The target is a putative thioesterase domain-containing protein from Motiliproteus.

Target sequence: MDTKAQIEQFQQFIHQQIPLTNHMGFAGIDYDGRDLAFELALDANHNDKGTAFAGALSAGANLCGWGAITLLLQSEQQPYDVVIRDSRLEYILPVTRDFRLQTRMPDSEQLQAFVERLRERGKARCDLEVEVIEAGNCCFRFSGSYVALRKKDWR

Starting minibinder sequence: VLNHSAEEIEKLFRFFRNNSDYLRQYFFDDEDDDDDDEVVHQFIVGDIQQYFPGFTPEEIFAAILLQ

Computed backbone of the complex, before any changes:
């Protein structure tokens, strides 16, 4: 599946299965095979002062990190669930316009180790970051710890 | 489990037996990864509770460990 089709399928999935995403002002999704980015409209995500609402930043970042791992695991024959274990959020500067949530995934060696451990043991942890940069300044940083595990059809 | 009928308890343990390899992997494998274990346990127990809403998550977790 090419990257454009993968993004379209992913976006359709989240809008169908995660109702909140229909209210998050998606203007674009970029994926390069490792890092995922969401372009979100400020209008859908502003606080009472007209900058980005902290809750929208945290929800968007959580989803973005989850999405990057979910897309990584699409090539696997075994289906997996991805759940967040914990996260840390830093609200550094106001986000004042339409914004981009951009993952910073582990490097290829670390991601390969994650997938190999997941295949071997049935669960594995992946730690990642998501940032918003506006005019060259990091305004928001999310540090998330996710765990993947085998999806079960209960008998 | 004290507040459940024998039939309800039997259905729960039969469900565990039907899924024993999966449950053994995630609840009885001895791994040095304590933080991952807790979130994995909570996720699986919550998933099971959808089939057994009359049991609390704590009851389900305790019952798994008795198997």
């Amino acid at each position: 599946m090419d990257t454009k089709a993968q993004i379209e399928q992913f976006q359709q999935f989240i809008h169908q299965q995660i109702p909140l995403t229909n209210h998050m002002g998606f203007a674009g999704i970029d994926y390069d095979g490792r890092d995922l980015a969401f372009e979100l409209a400020l209008d859908a995500n502003h606080n009472d002062k007209g900058t980005a609402f902290a809750g929208a930043l945290s929800a968007g970042a959580n989803l973005c990190g989850w999405g990057a791992i979910t897309l990584l695991l699409q090539s696997e024959q075994q289906p997996y669930d991805v759940v967040i274990r914990d996260s840390r959020l830093e609200y550094i500067l106001p986000v004042t316009r339409d914004f981009r949530l951009q993952t910073r995934m582990p490097d290829s060696e670390q991601l390969q180790a994650f997938v190999e451990r997941l295949r071997e043991r049935g669960k594995a942890r992946c730690d990642l970051e998501v940032e918003v940069i506006e005019a060259g300044n990091c305004c928001f940083r999310f540090s998330g710890s996710y765990v993947a595990l085998r999806k079960k059809d209960w008998r | 489990v004290l507040n459940h009928s024998a039939e309800e308890i039997e259905k729960l343990f039969r469900f565990f037996r039907n899924n024993s390899d999966y449950l053994r992997q995630y609840f009885f494998d001895d791994e040095d990864d304590d933080d991952d274990d807790e979130v994995v346990h909570q996720f699986i127990v919550g998933d099971i509770q959808q089939y057994f809403p009359g049991f609390t998550p704590e009851e389900i977790f305790a019952a798994i460990l008795l198997q």

All structures and binding changes described here are computed predictions, not experimental observations.

## Mutant 1: Y51E

Against the target, the Y51E mutant is predicted to perform on par with the parent sequence, the best design so far. Tyr51, in the binder's second helix, rests against the target's Trp154, whereas glutamate only grazes it. That ring contact seems dispensable, and the parent stays.

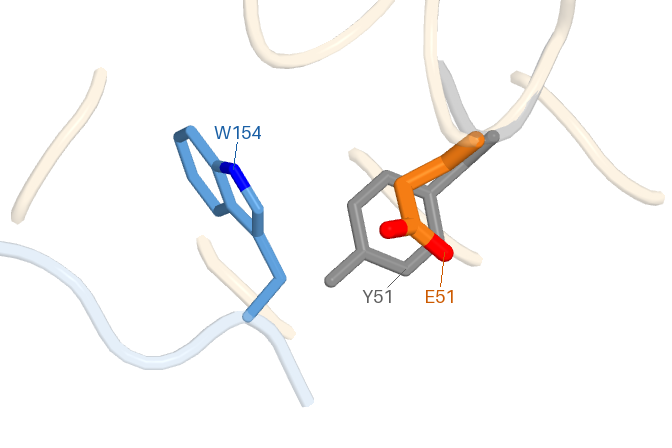
Y51E beside target Trp154, with the old side chain gray, the new one orange and the target blue. Here and below, any dashes link polar atoms that lie close in one sampled model; the discussion ignores those that don't recur across predictions.

## Mutant 2: F15L

F15L, when placed in the parent sequence, favorably shifts predicted binding. Both phenylalanine and leucine pack against target Trp154 from the binder's first helix, so the smaller, more flexible side chain may simply fit better. The gain comes even though binder Asn19 loses a hydrogen bond to the backbone of target Arg155, and binder Asp47 now lies near the like-charged target Asp81. F15L is carried forward.

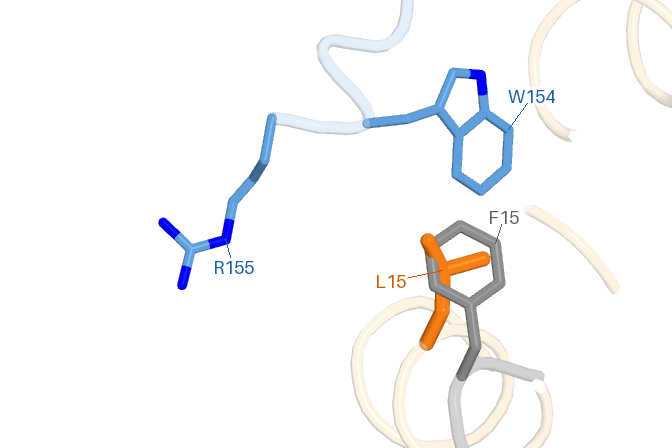
F15L with target Trp154 and Arg155.

## Mutant 3: Y51K

For Y51K, the predicted consequence for complex formation is essentially no difference. Lysine keeps tyrosine's packing on target Trp154 and adds a hydrogen bond to its backbone, but loses contact with target Arg155. With either charge accepted, position 51 looks permissive. The parent is unchanged.

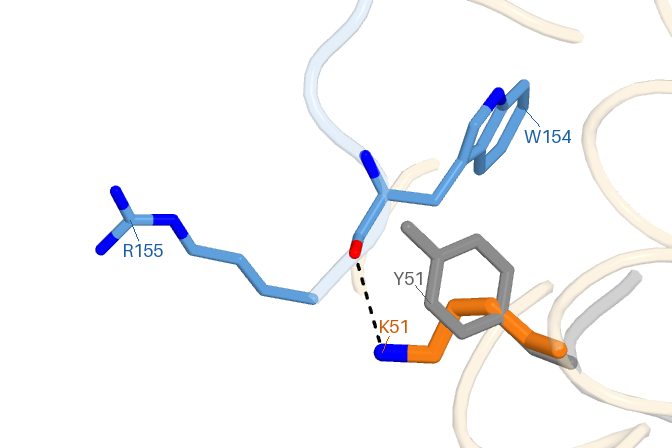
Y51K with target Trp154 and Arg155.

## Mutant 4: D35Q

The D35Q mutant is expected to bind about as well as the parent sequence. In the binder's second helix, a salt bridge to target Arg85 becomes a neutral hydrogen bond to the same residue. A polar partner apparently suffices here, and Asp35 is retained.

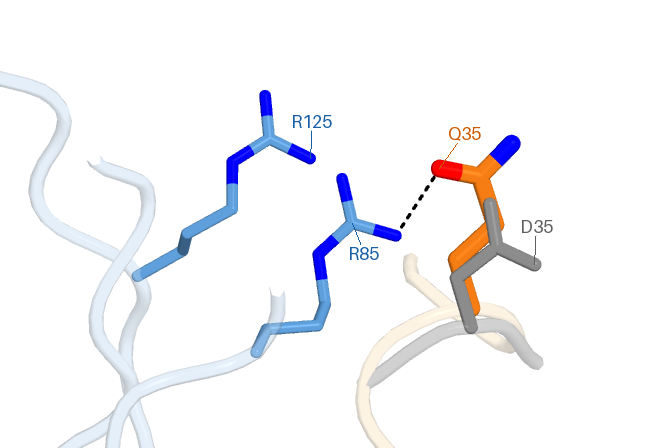
D35Q with target Arg85 and Arg125.

## Mutant 5: N19L, Q25Y and D36L

Placing N19L, Q25Y and D36L in the parent sequence shifts predicted binding sharply for the worse. In the parent, binder Asn19 hydrogen-bonds to target Lys152, binder Gln25 to target Arg150 and the Arg121 backbone, and binder Asp36 forms a salt bridge with target Arg85. The mutant has no reliable modelled placement. Stripping several polar partners from a basic surface is a plausible cause, but no single substitution can be blamed. None is kept.

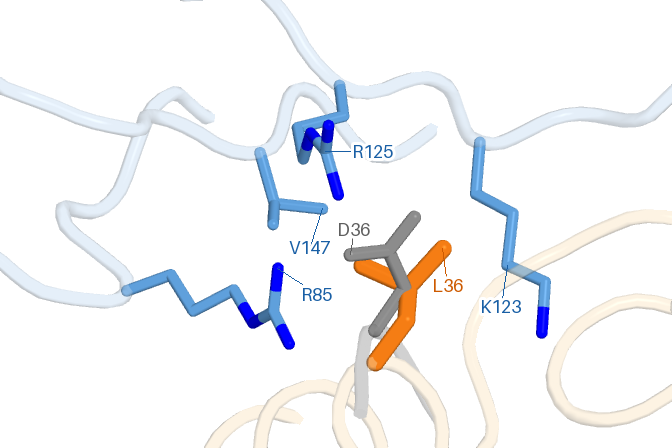
D36L with target Arg85, Lys123, Arg125 and Val147.

## Mutant 6: V40L

V40L makes little difference to predicted complex formation. Val40, in the binder's second helix, hardly reaches target Lys123, Val147 and Leu149, while the longer leucine packs against all three. Added contact need not improve a design, and the parent stands.

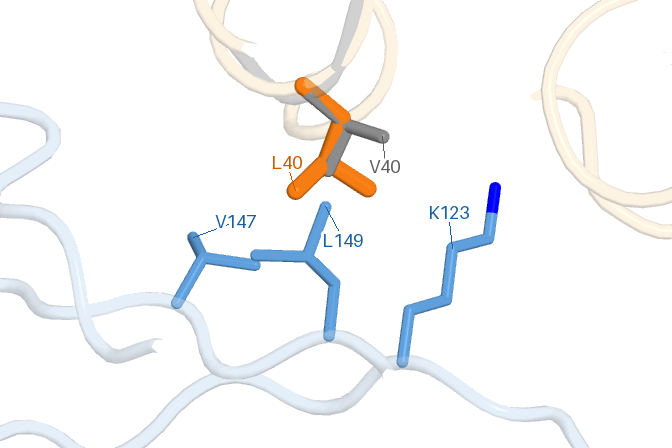
V40L with target Lys123, Val147 and Leu149.

## Mutant 7: N19A, F43W and Y51L

The mutant with N19A, F43W and Y51L is predicted to perform far worse than the parent sequence. On the binder, Ala19 loses target Lys152, Leu51 loses target Arg155, and Trp43 keeps phenylalanine's packing while adding a hydrogen bond to target Asp81. Binder Tyr22 also stops packing on target Arg150, and binder Tyr26 loses target Leu149 and its bond to the Arg150 backbone. The combination may displace the first helix, and it is discarded.

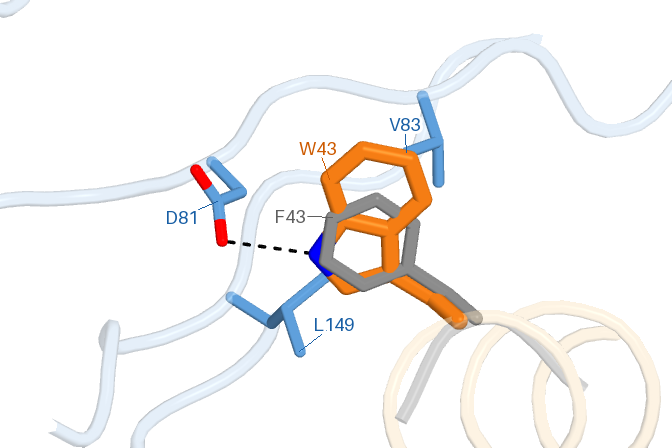
F43W with target Asp81, Val83 and Leu149.

## Mutant 8: F43L

In the parent sequence, F43L unfavorably shifts predicted binding. Leucine touches the same target strand residues as phenylalanine: Asp81, Val83 and Leu149. Elsewhere, binder Val40 gains packing and binder Tyr26 bonds to the target's Arg121 backbone, but binder Tyr22 and Gln25 lose their hydrogen bonds to target Arg150. The phenyl ring, in the second helix, may hold the binder at the angle those bonds require. Phe43 stays.

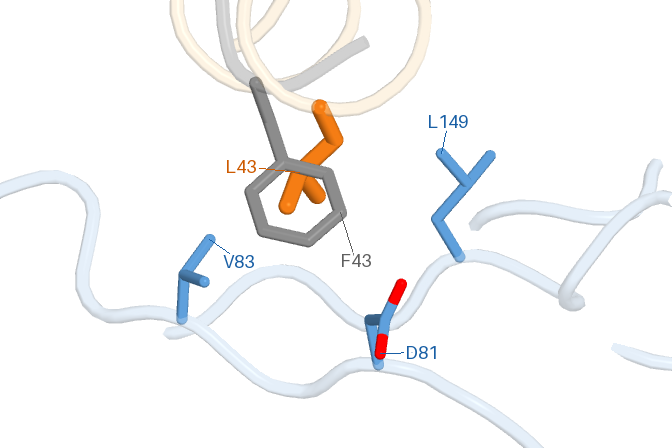
F43L with target Asp81, Val83 and Leu149.

## Mutant 9: L15Y

The predicted consequence of L15Y is a large loss in complex formation. Leucine only packs on target Trp154, whereas tyrosine also reaches target Arg155 and hydrogen-bonds to both backbones, so the contacts do not explain the result. Leucine outranks both aromatic residues tried here, suggesting a preference for a compact nonpolar group. Leu15 remains.

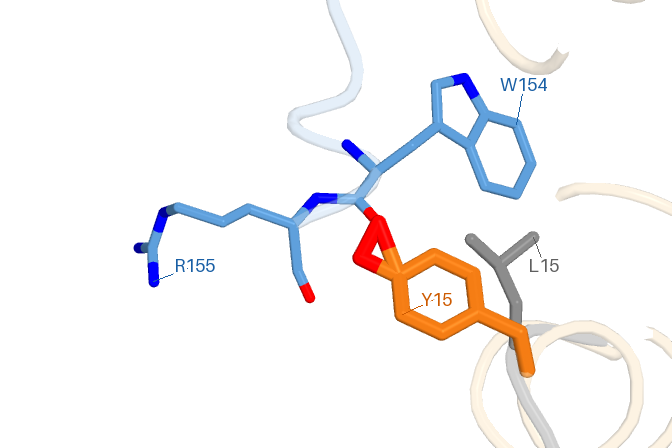
L15Y with target Trp154 and Arg155.

## Mutant 10: Y22M

Against the target, Y22M is predicted to fare much worse than the parent sequence. Tyr22, in the binder's first helix, hydrogen-bonds to the backbone of target Arg150 and lies against target Arg150, Lys152 and Trp154. With methionine, which has neither ring nor hydroxyl, the model finds no convincing binding arrangement. Tyr22 appears to be an anchor and is retained.

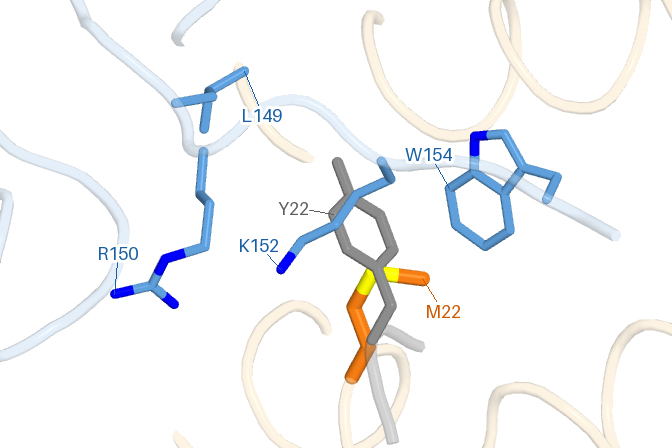
Y22M with target Leu149, Arg150, Lys152 and Trp154.

## Mutant 11: D47Q

Introducing D47Q shifts predicted binding favorably. Asp47, in the binder's second helix, packs on target Trp154 but sits close to the negative charge of target Asp81. Glutamine keeps the packing and adds a hydrogen bond to Trp154. Relief of repulsion and the new bond probably both help. The parent sequence now carries F15L and D47Q.

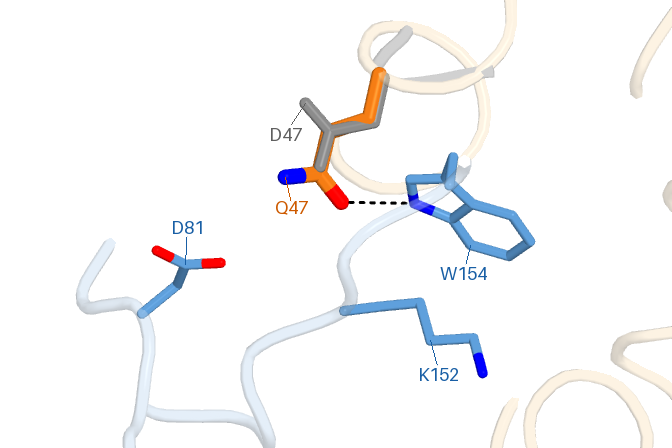
D47Q with target Asp81, Lys152 and Trp154.

## Mutant 12: A6P

A6P has no appreciable effect on predicted complex formation. Neither residue makes lasting contact with the target. Proline often disrupts helices, but it may be tolerated this near the start of the binder's first helix. Ala6 is kept.

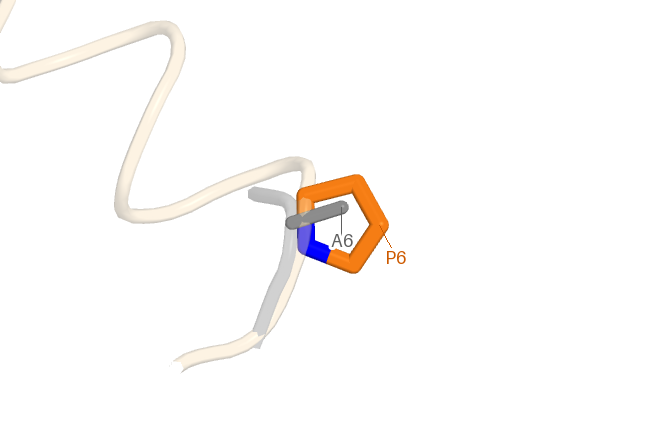
A6P, with no target residue near enough to draw.

## Mutant 13: V1M, D37S and Y51E

The mutant carrying V1M, D37S and Y51E is predicted to outperform the parent sequence. Binder residue 1 stays clear of the target, Ser37 replaces a salt bridge to target Lys123 with a hydrogen bond, and Glu51 packs on target Trp154 and Arg155 as tyrosine did.

Nearby, binder Asp32 and Asp36 gain salt bridges to target Lys123 and Arg125, respectively. Binder Val40 gains packing on Lys123, while binder Val39 loses target Val147. The binder's acidic stretch may settle better against the basic surface. Y51E alone was neutral in an earlier parent, and the credit cannot be divided. All three substitutions are carried forward.

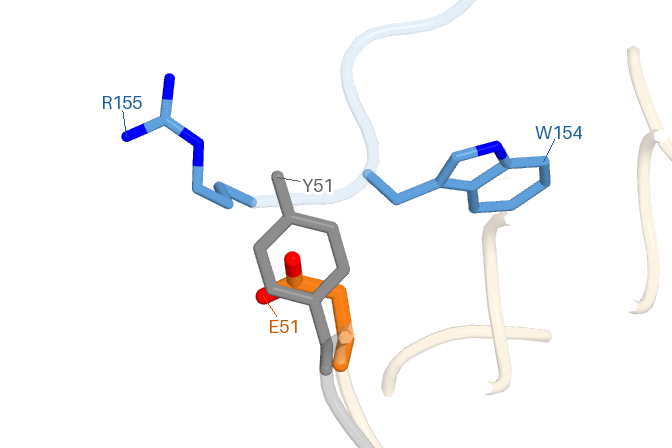
Y51E with target Trp154 and Arg155.

## Mutant 14: Y26H, D32F and I44V

Together, Y26H, D32F and I44V shift predicted binding strongly in the unfavorable direction. On the binder, His26 lacks tyrosine's hydrogen bonds to the backbones of target Gly122 and Arg150. Phe32, in the binder's connecting loop, trades salt bridges with target Arg117 and Lys123 for packing, and the shorter Val44 no longer reaches target Leu149. New polar contacts from binder Gln25 and Glu31 apparently cannot compensate. The parent stays.

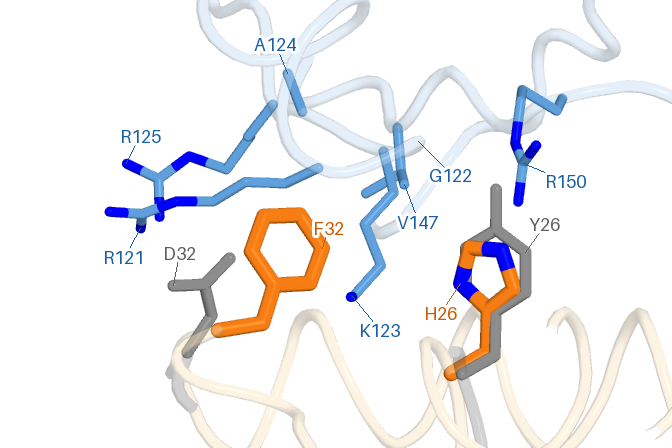
Y26H and D32F with target Arg121, Gly122, Lys123, Arg125 and Arg150 among the residues drawn.

## Mutant 15: V39Q, V40E and F43Y

For V39Q, V40E and F43Y combined, the predicted consequence is a large loss. In the parent, binder Val39 packs on target Arg85, binder Val40 on target Lys123 and Leu149, and binder Phe43 on target Asp81, Val83 and Leu149. The mutant cannot be placed on the target with confidence. Each substitution adds polarity to a nonpolar helix face, probably making it costlier to bury. None is adopted.

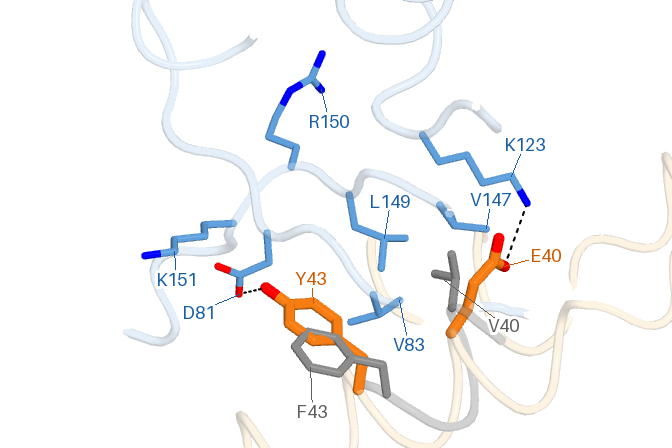
F43Y and V40E with target residues including Asp81, Val83, Lys123, Val147 and Leu149.

## Mutant 16: Q25Y, D36Y and Q47F

The mutant with Q25Y, D36Y and Q47F is expected to bind far less well than the parent sequence. All three rings touch the target, but binder Tyr25 loses the hydrogen bond to target Arg150, binder Tyr36 the salt bridges to target Arg85 and Arg125, and binder Phe47 the hydrogen bond to target Trp154. Binder Asp35 takes over those bridges, while binder Asp32 loses its own to target Lys123. Aromatic packing seems a poor replacement for this set of polar contacts, and the parent is retained.

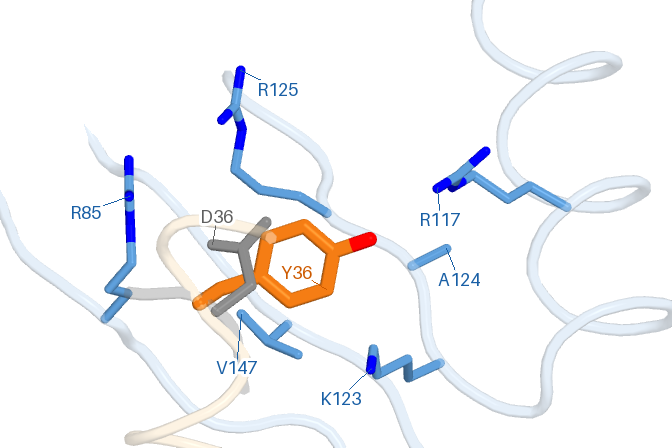
D36Y with target residues including Arg85, Lys123, Arg125 and Val147.

## Mutant 17: L23F, D32E and E51K

Placed in the parent sequence, L23F, D32E and E51K shift predicted binding unfavorably. Binder Phe23 packs on target Trp154, as leucine did. Binder Glu32 pairs with target Arg121 in place of Arg117 and Lys123, and binder Lys51 gives up target Arg155 while bonding to the Trp154 backbone. Keeping a charge evidently need not keep its partners, although the cause of the loss is not isolated. The parent stands.

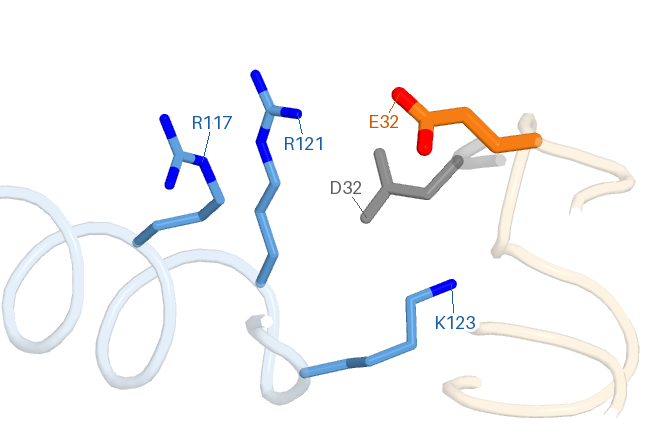
D32E with target Arg117, Arg121 and Lys123.

## Mutant 18: F16L, Y26F and D32L

The predicted consequence of F16L, Y26F and D32L is a steep loss in complex formation. Binder residue 16 has no steady target contact either way, though it could affect the fold. Binder Phe26 still packs on target Gly122 and Leu149 but, lacking a hydroxyl, loses the backbone hydrogen bonds. Binder Leu32 forfeits the loop's bridges to target Arg117 and Lys123, and binder Ser37 also lets go of Lys123. These polar losses may explain the result. The substitutions are dropped.

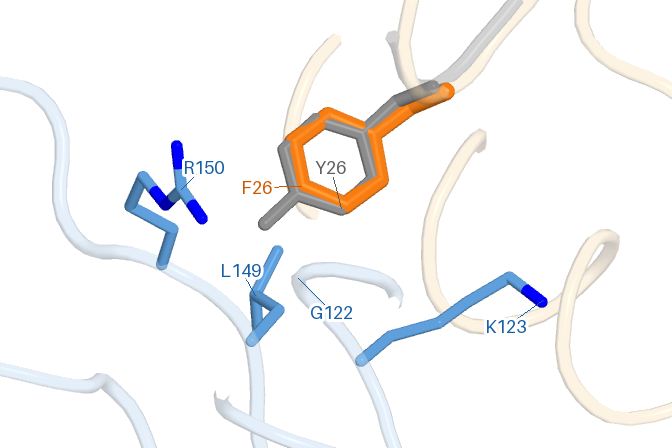
Y26F with target Gly122, Lys123, Leu149 and Arg150.

## What the predictions favor

The best design is mutant 13, which carries V1M, F15L, D37S, D47Q and Y51E. Its modelled interface is confident, and it is predicted to bind far better than the starting design.

Final sequence: MLNHSAEEIEKLFRLFRNNSDYLRQYFFDDEDDDDDSEVVHQFIVGQIQQEFPGFTPEEIFAAILLQ

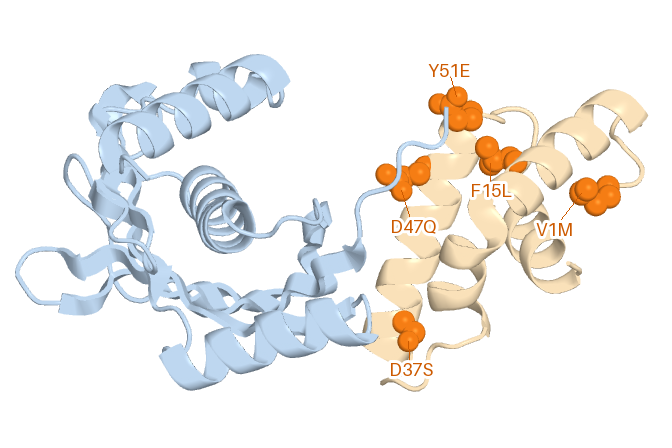
The final complex, with the target pale blue, the binder pale orange and side chains that differ from the start as orange spheres.

Around target Trp154, the predictions favor aliphatic side chains at binder positions 15, 23, 44 and 48, with a neutral hydrogen-bonding glutamine at 47. Binder Tyr22 and Phe43 have direct support from single substitutions: the first ties down the target's Arg150 backbone, and the second covers target Val83 and Leu149, near the nonpolar binder residues 39 and 40.

Along the target's basic surface, the models favor keeping binder Asn19, Gln25 and Tyr26 for hydrogen bonds, and Asp32 and Asp36 for salt bridges, although this evidence comes from combined substitutions. Binder positions 6, 35 and 51 appear more forgiving.

The predictions argue against an aromatic ring at binder position 15, a negative charge beside target Asp81, a more polar face at binder positions 39, 40 and 43, and trading several polar contacts for hydrophobic bulk.